Client: The target is RsbT co-antagonist protein RsbRB.

Target sequence: MHRNRELYSFLSDKATQLTEDWYATLNKNDQVGVYSSPDPRVIEKLKQQNHQFHLHFFKIFTLEECQFFDLLDDWIDDIGSDEEHLNTPIYFILREFFRTQNQYLDYIEQFVALHEGKYTQAEVNAWNRVVVKVFSEVMERFTQANHRYANKIMMDQQQTIVELSSPIISLKDHTALLPLIGNIDTARGMSLLESTLQQCAEKSVTRLFIDLSGVHAIDEVSAHQLSQLIESLHLIGIDTTLSGLQPDIAMKAVKLQLPFDKVTVKSTLAQAINTII

Starting minibinder: SREEEIAELRRLARDAASPFNRQLARYALAARTGLFEVPEPSKDRAFDFRLRTIELLGSEIEPDSVENLRRMARFSGDRDRERIFEEALARR

Backbone model:
Amino acid sequence: MHRNRELYSFLSDKATQLTEDWYATLNKNDQVGVYSSPDPRVIEKLKQQNHQFHLHFFKIFTLEECQFFDLLDDWIDDIGSDEEHLNTPIYFILREFFRTQNQYLDYIEQFVALHEGKYTQAEVNAWNRVVVKVFSEVMERFTQANHRYANKIMMDQQQTIVELSSPIISLKDHTALLPLIGNIDTARGMSLLESTLQQCAEKSVTRLFIDLSGVHAIDEVSAHQLSQLIESLHLIGIDTTLSGLQPDIAMKAVKLQLPFDKVTVKSTLAQAINTII
Amino acid sequence: SREEEIAELRRLARDAASPFNRQLARYALAARTGLFEVPEPSKDRAFDFRLRTIELLGSEIEPDSVENLRRMARFSGDRDRERIFEEALARR
């Protein structure tokens, strides 16, 4: 009852006009989110996404409902993971889904008027009801997908914050361990320098083991920042030992010719701590 | 080009301007020629590091740092890993 090839063709022929009319009437005064972006590349991508949404949606008029909804999941996941949409408040996205729903209902009314007397009221009612049903499913699935991806990004950011704020591990006899885990970029290197010097001073550390076994890569700026940390530690009387330095990183560090003395390098933490006794 | 790399490391181990760079060249050379192995980085880096630290240094770690390590293990949200970590703490 809801399927009609002529309706599908009519609506599909309108897809470009739907997108252009939608964008022309879009509220561009949102202070955040994708709909107010002035970037031409974002605008073009947004219009393409809107246009593809129309083409996917209108397939409901050629498919059984279960077949259509089976195909929809991948599209929902793509939009729900899109960074521009993730940075857009969900209530703006729902606003635009409701605007698009009204566009479709208006075009169905226009199609019926152009084909006066050809279709029963039951057919027209079925078309309108399936439009509302599909938008209800799209909004629910999109909200669930958006929530899952936003939570995942939040959890990843919280993990990074925990790793960046890693305290030194205090050992007996004014000895401590600094674990470095993950990539060390310029911003992290500066925070690390300040935090490590402060913690060592607060705990009266005289010997620091810096374990690099969790470091996959270090760039030239970060290598100089690490050498600056080691020099600063020596200036305040703290002996340092590096452990777990990957051979590829050691080769890169040699080429940088870092300018300092009196740093011991051990292959593992276990070998480095053998000197504590 | 491995042979070229080793030859350059030998040169730097002898001739690099700073004692630190000579030490790094000797370290890299020893690793490249198989005198020792450096373990590959762990895929579960933070948890595995905390667990190994407890296993290696358990009685050497000051109480406040033990509690910080426990708190960080619980923050992970993985109940199996939390249990493994607490068992390691109990054994120290």
């Amino acid at each position: 009852m809801h399927r009609n090839r002529e309706l599908y063709s009519f609506l599909s022929d309108k897809a470009t006009q739907l997108t252009e009319d939608w964008y022309a009437t879009l509220n561009k005064n949102d202070q955040v989110g994708v709909y107010s972006s002035p970037d031409p590349r974002v605008i073009e991508k947004l219009k393409q996404q809107n246009h593809q949404f129309h083409l996917h949606f209108f397939k409901i008029f050629t498919l059984e409902e279960c077949q259509f909804f089976d195909l929809l999941d991948d599209w929902i996941d793509d939009i729900g993971s899109d960074e521009e949409h993730l940075n857009t408040p969900i209530y703006f996205i729902l606003r635009e889904f409701f605007r698009t729903q009204n566009q479709y209902l208006d075009y169905i009314e226009q199609f019926v008027a152009l084909h006066e007397g050809k279709y029963t009221q039951a057919e027209v009612n079925a078309w309108n009801r399936v439009v509302v049903k599909v938008f209800s499913e799209v909004m629910e699935r999109f909200t669930q997908a958006n929530h899952r991806y936003a939570n995942k990004i939040m959890m990843d950011q919280q993990q990074t914050i925990v790793e960046l704020s890693s305290p030194i591990i205090s050992l007996k006899d004014h000895t401590a361990l600094l674990p470095l885990i993950g990539n060390i970029d310029t911003a992290r290197g500066m925070s690390l320098l300040e935090s490590t010097l402060q913690q060592c001073a607060e705990k009266s550390v005289t010997r620091l083991f810096i374990d690099l076994s969790g470091v996959h890569a270090i760039d030239e700026v970060s290598a100089h920042q690490l050498s600056q940390l080691i020099e600063s530690l020596h200036l305040i009387g703290i002996d340092t030992t590096l452990s777990g330095l990957q051979p590829d990183i050691a080769m890169k560090a040699v080429k940088l010719q870092l300018p300092f003395d009196k740093v011991t390098v051990k292959s593992t933490l276990a070998q480095a701590i053998n000197t504590i006794i | 080009s491995r042979e070229e790399e080793i030859a350059e490391l030998r040169r730097l181990a002898r001739d690099a301007a700073s004692p630190f760079n000579r030490q790094l060249a000797r370290y890299a050379l020893a690793a490249r020629t198989g005198l020792f192995e450096v373990p590959e980085p762990s895929k579960d880096r933070a948890f595995d590091f905390r667990l190994r630290t407890i296993e290696l240094l358990g009685s050497e770690i000051e109480p406040d740092s033990v509690e910080n390590l426990r708190r960080m293990a619980r923050f992970s949200g993985d109940r199996d890993r939390e249990r493994i970590f607490e068992e390691a703490l109990a054994r120290r």

Consultant: None of these binders has been made or tested, so all structures and binding effects are predictions.

Client: How does the L12F/P39M/P41G mutant compare with the starting design in affinity?

Consultant: It is predicted to fall far short. Originally, binder Leu12 rests on target Val254, while loop residues Pro39 and Pro41 meet target Gln246, the latter also touching His216. Replacing both prolines may loosen the loop, but the mutant has no reliable placement to confirm that.

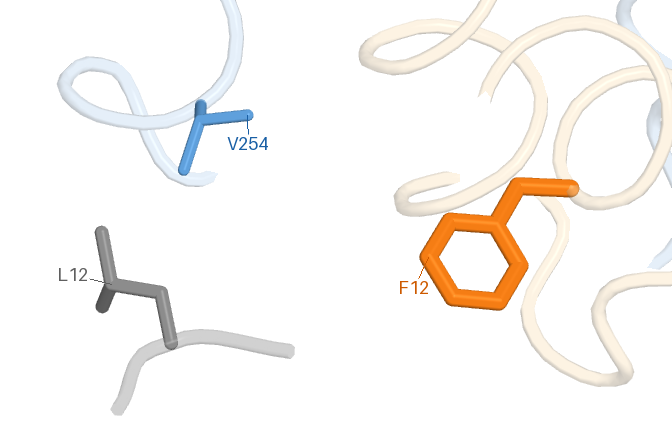
L12F near target Val254, overlaid on the earlier pose, with the old side chain gray, the new orange and the target blue. Throughout, dashed lines are the polar contacts of just the one model drawn; the description keeps to bonds found in a majority of the models.

Client: Does A31V/L56F/L57Y bind more tightly than the incumbent?

Consultant: No, far less tightly, by prediction. The binder's Ala31, Leu56 and Leu57 lie against target Pro247, Leu269 and Leu171 respectively. Larger side chains could crowd these sites, though the new contacts are uncertain.

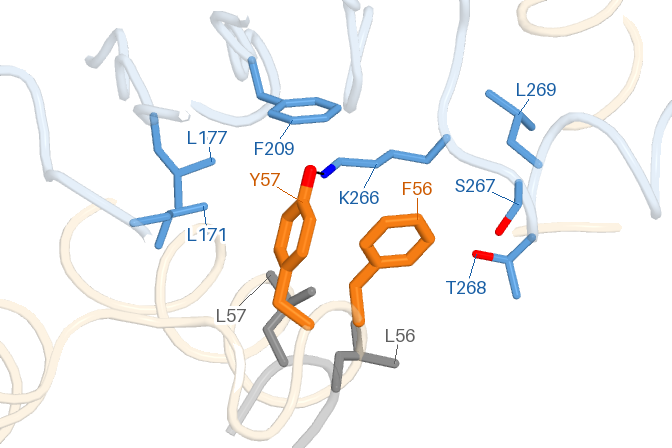
L57Y and L56F, with target residues including Leu171, Leu177 and Leu269.

Client: What is the expected affinity change for V38L/P41M/L56V?

Consultant: A large decrease. Binder Val38 fits against target Gly244 and Pro247, and Pro41 and Leu56 are also at the interface. The replacements remain hydrophobic, which suggests that shape matters, but no dependable bound arrangement emerges.

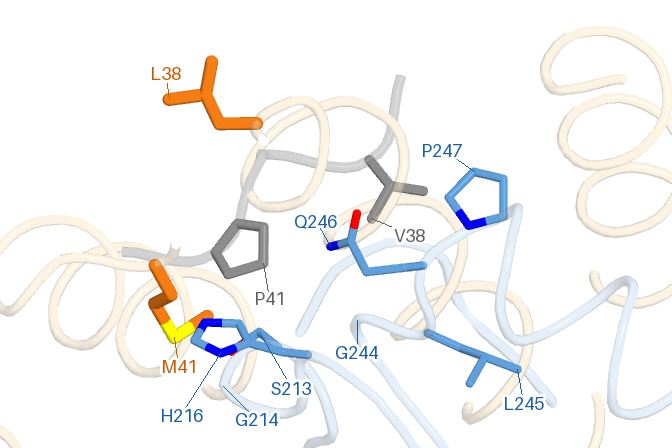
V38L and P41M overlaid on the earlier pose, near target His216, Gln246 and Pro247.

Client: Predict the consequence of N21F/E40N/A46N for target engagement.

Consultant: Probably much weaker engagement. Binder Asn21 touches target Gln257, Ala46 sits on target Ile181, and Glu40 has no lasting partner. A bulky ring at 21 or an amide against isoleucine might fit poorly; the mutant's placement is too uncertain to tell.

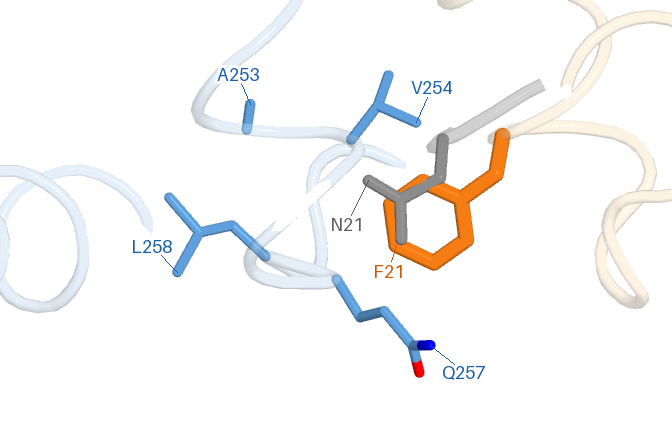
N21F beside target Ala253, Val254, Gln257 and Leu258.

Client: Is binding preserved, improved or reduced following R50Y/T53S/F75Q?

Consultant: Improved, in the prediction, making this the incumbent. In the binder's third helix, Arg50 has no steady contact, whereas Tyr50 lies against target Pro167, Ile169 and Pro179 and hydrogen-bonds to the Pro167 backbone. An aromatic ring plausibly suits that nonpolar patch better than a charge, though the three changes share the credit. Binder Ser53, like threonine, only grazes the target, and Gln75 gives up phenylalanine's contact with target Val162.

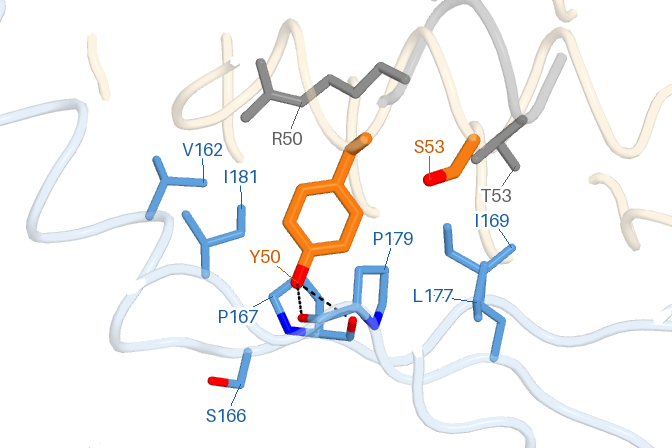
R50Y and T53S, with target Pro167, Ile169, Leu177 and Pro179.

Client: F49R/Y50R/S59G: keep or toss, binding-wise?

Consultant: Toss; predicted binding worsens sharply. The binder loses the Phe49 and Tyr50 rings around target Pro179, and Ser59, whose backbone bonds to target Lys172, becomes flexible glycine. Two arginines are probably costly to bury here, although their contacts cannot be assigned.

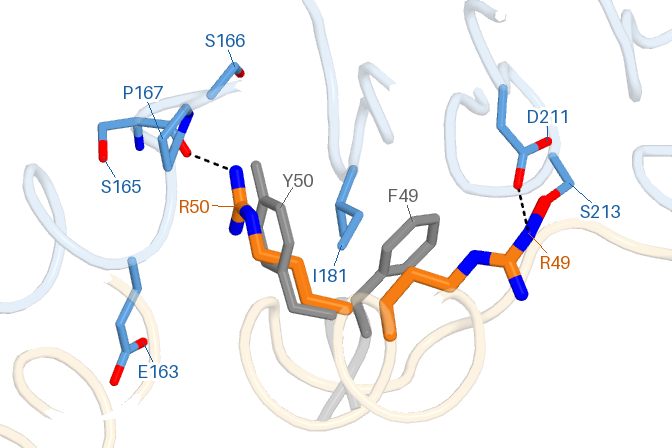
Y50R and F49R, with target Pro167, Ile181, Asp211 and Ser213.

Client: How does F20T/F49Q/I84L compare with the incumbent?

Consultant: It outperforms it in predicted affinity and takes its place. Binder Thr20 retains phenylalanine's packing against target Phe260 and Val263, adding hydrogen bonds to the target backbone at Phe260 and Lys262. The binder shifts, and where Phe49 covered target Pro179 and Ile181, Gln49 hydrogen-bonds to target Ser213 and the Leu269 backbone. Both polar groups find partners, which may explain the gain. Binder position 84 has no steady contact either way.

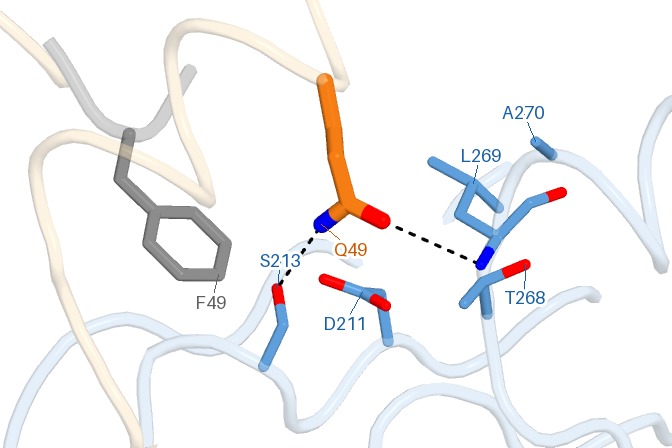
F49Q near target Ser213 and Leu269, with the old binder overlaid on the new pose.

Client: Does E5A/Q23A/E60L bind more tightly?

Consultant: No, it is predicted to bind far less tightly. Binder Glu5 touches target Met251, Gln23 hydrogen-bonds to the target backbone at Val263 and Val265, and Glu60 forms a salt bridge with target Lys172. Nonpolar side chains cannot supply those bonds, but without a trustworthy structure the cause stays open.

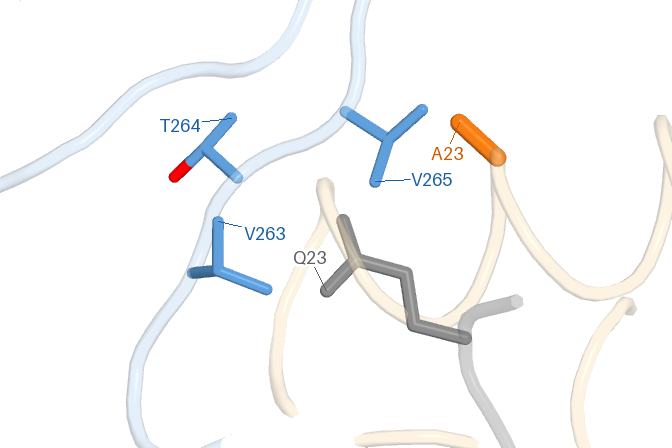
Q23A overlaid on the earlier pose, beside target Val263, Thr264 and Val265.

Client: What affinity change is expected for T20R/Q49H/E60I?

Consultant: None to speak of, so the incumbent stays. The binder shifts, and its hydrogen bonds from positions 20, 23 and 49 disappear. Arg20 rests against target Phe260 and Asp261, and His49 against target Ile181. Binder Ile60 trades the salt bridge for packing with target Leu171, Lys172 and Ile276, plus a backbone hydrogen bond. Gains and losses may cancel.

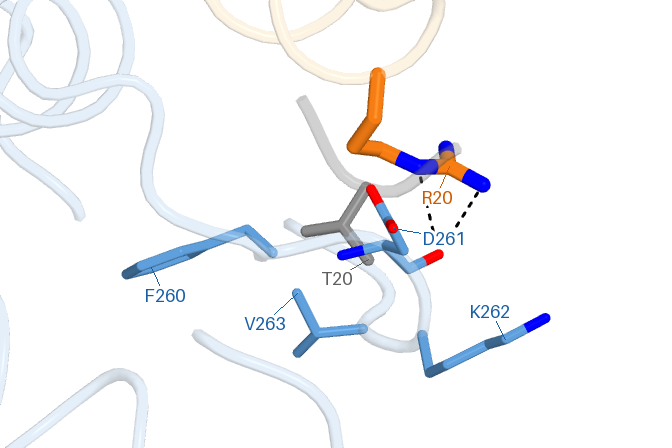
T20R beside target Phe260, Asp261, Lys262 and Val263.

Client: Predict what P39N/Q49N/S76L does to engagement.

Consultant: Probably much weaker engagement. Binder Asn39 preserves the backbone bond to target Gln246, and Leu76 meets target Ile181 more fully than serine. The shorter Asn49 still bonds to target Ser213 but misses the Leu269 backbone, while binder Tyr50 switches its hydrogen bond from target Asp211 to the Leu180 backbone. These modest differences hardly explain so large a drop.

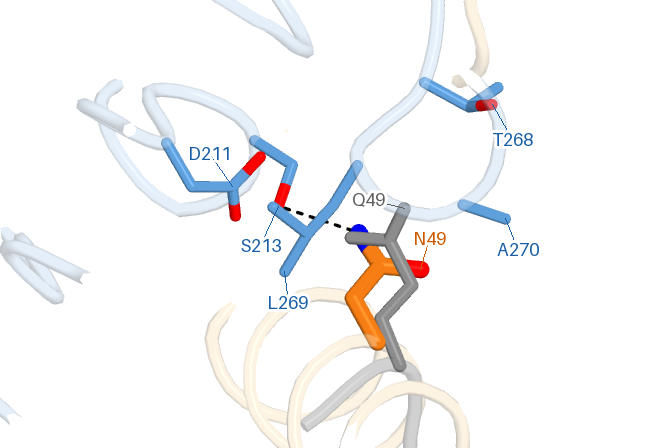
Q49N among target Asp211, Ser213 and Leu269.

Client: Is binding preserved, improved or reduced with L57F/E60D/Q75E?

Consultant: Preserved, as modelled, and the incumbent stands. Binder Phe57 reaches beyond leucine's partner, target Leu171, to Lys172, Ile273 and Ile276. The shorter Asp60 loses the salt bridge to target Lys172, while binder Glu62 gains one with target Lys203; position 75 stays marginal. The additions may offset the loss.

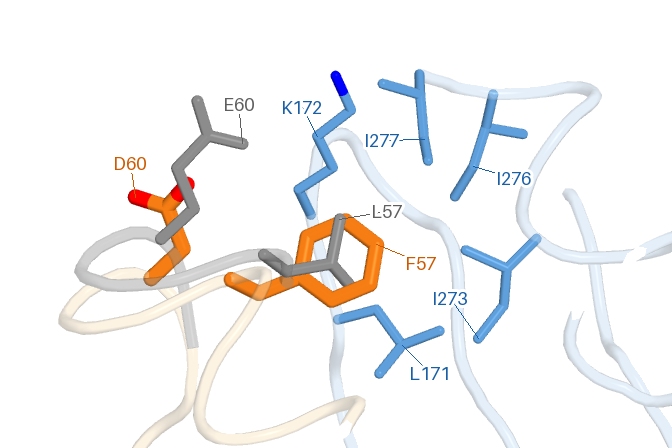
L57F and E60D, with target Leu171, Lys172, Ile273 and Ile276.

Client: Q23R/A30G/I61V: keep or toss?

Consultant: Keep; predicted binding improves, and this becomes the incumbent. The changed residues do not show why. Binder Arg23 gives up glutamine's hydrogen bonds and merely brushes target Val263, position 30 still lacks a partner, and Val61 meets target Leu171 as isoleucine does. Elsewhere, binder Pro41 gains a backbone bond to target His216, and Leu57 reaches target Lys172 and Ile276, perhaps outweighing packing lost along the binder's second helix.

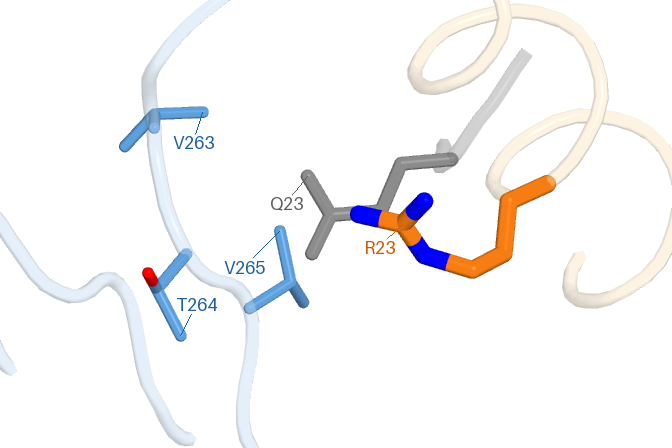
Q23R beside target Val263, Thr264 and Val265.

Client: How does R23M/E60N/N68Y compare with the incumbent in affinity?

Consultant: It is predicted to fall far short. Binder Met23 gains contact with target Val265, Asn60 largely lets go of target Lys172, and Tyr68 replaces asparagine against target Pro167. Binder Met72 loses that same proline, possibly displaced by the ring, and Pro41 loses its backbone bond. No single cause stands out.

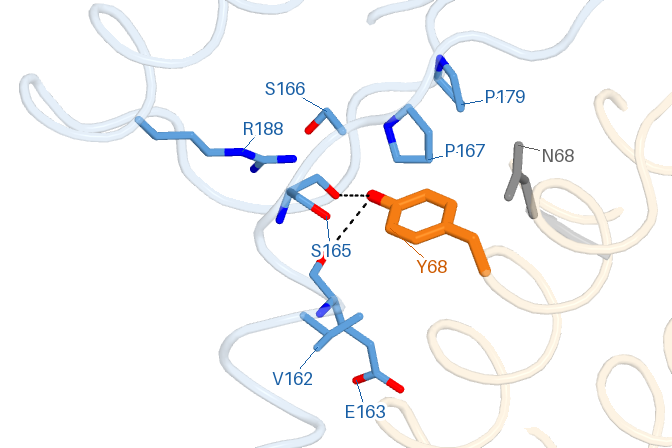
N68Y, with target residues including Ser166, Pro167 and Pro179.

Client: Does N21F/V38I/L56M bind more tightly?

Consultant: No, computed binding is far weaker. Binder Phe21 packs against target Val254, Gln257 and Leu258 but sacrifices asparagine's hydrogen bond to the Leu258 backbone. Nearby, binder Ala25 and Tyr27 lose contact with target Val254 and Ala250, suggesting that the ring disturbs the helix's fit. Ile38 and Met56 keep their predecessors' target partners, Pro247 and Ile277.

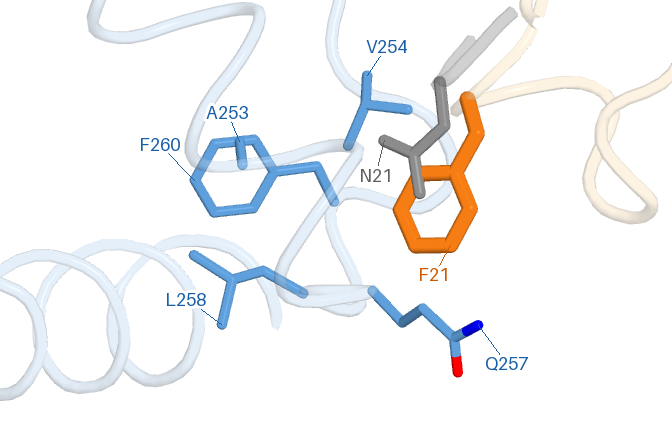
N21F among target Val254, Gln257, Leu258 and Phe260.

Client: Which design is best overall?

Consultant: The one combining R50Y/T53S/F75Q, F20T/F49Q/I84L and Q23R/A30G/I61V. It is predicted to bind far better than the start, with a confidently modelled interface.

Its sequence: SREEEIAELRRLARDAASPTNRRLARYALGARTGLFEVPEPSKDRAFDQYLRSIELLGSEVEPDSVENLRRMARQSGDRDRERLFEEALARR

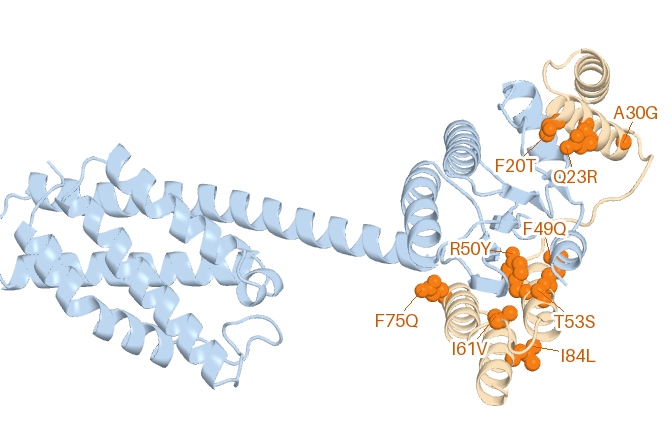
The final complex, with the target pale blue, the binder pale orange and side chains that differ from the start as orange spheres.

Client: What does this target want from a binder?

Consultant: The predictions favor fitted nonpolar packing with well-placed hydrogen bonds. In the binder's third helix, that means tyrosine at 50, finally covering target Leu177, Pro179 and Ile181 and bonding to Asp211, and glutamine at 49 reaching target Ser213. Hydrophobic side chains at binder positions 56, 57 and 61 cover target Leu171, Ile276 and Ile277.

In the second helix, they favor small polar residues at 20 and 21 to bond with the target backbone, Leu24 and Tyr27 for packing, and Arg32 opposite target Asp248. The following binder loop keeps Val38, Pro39 and Pro41, while positions 23 and 60 can do without their original polar bonds in some combinations.

They disfavor replacing those prolines or Leu56, putting phenylalanine at 21, and pairing arginines at 49 and 50. Because every mutant combines changes, each single-position preference remains an inference.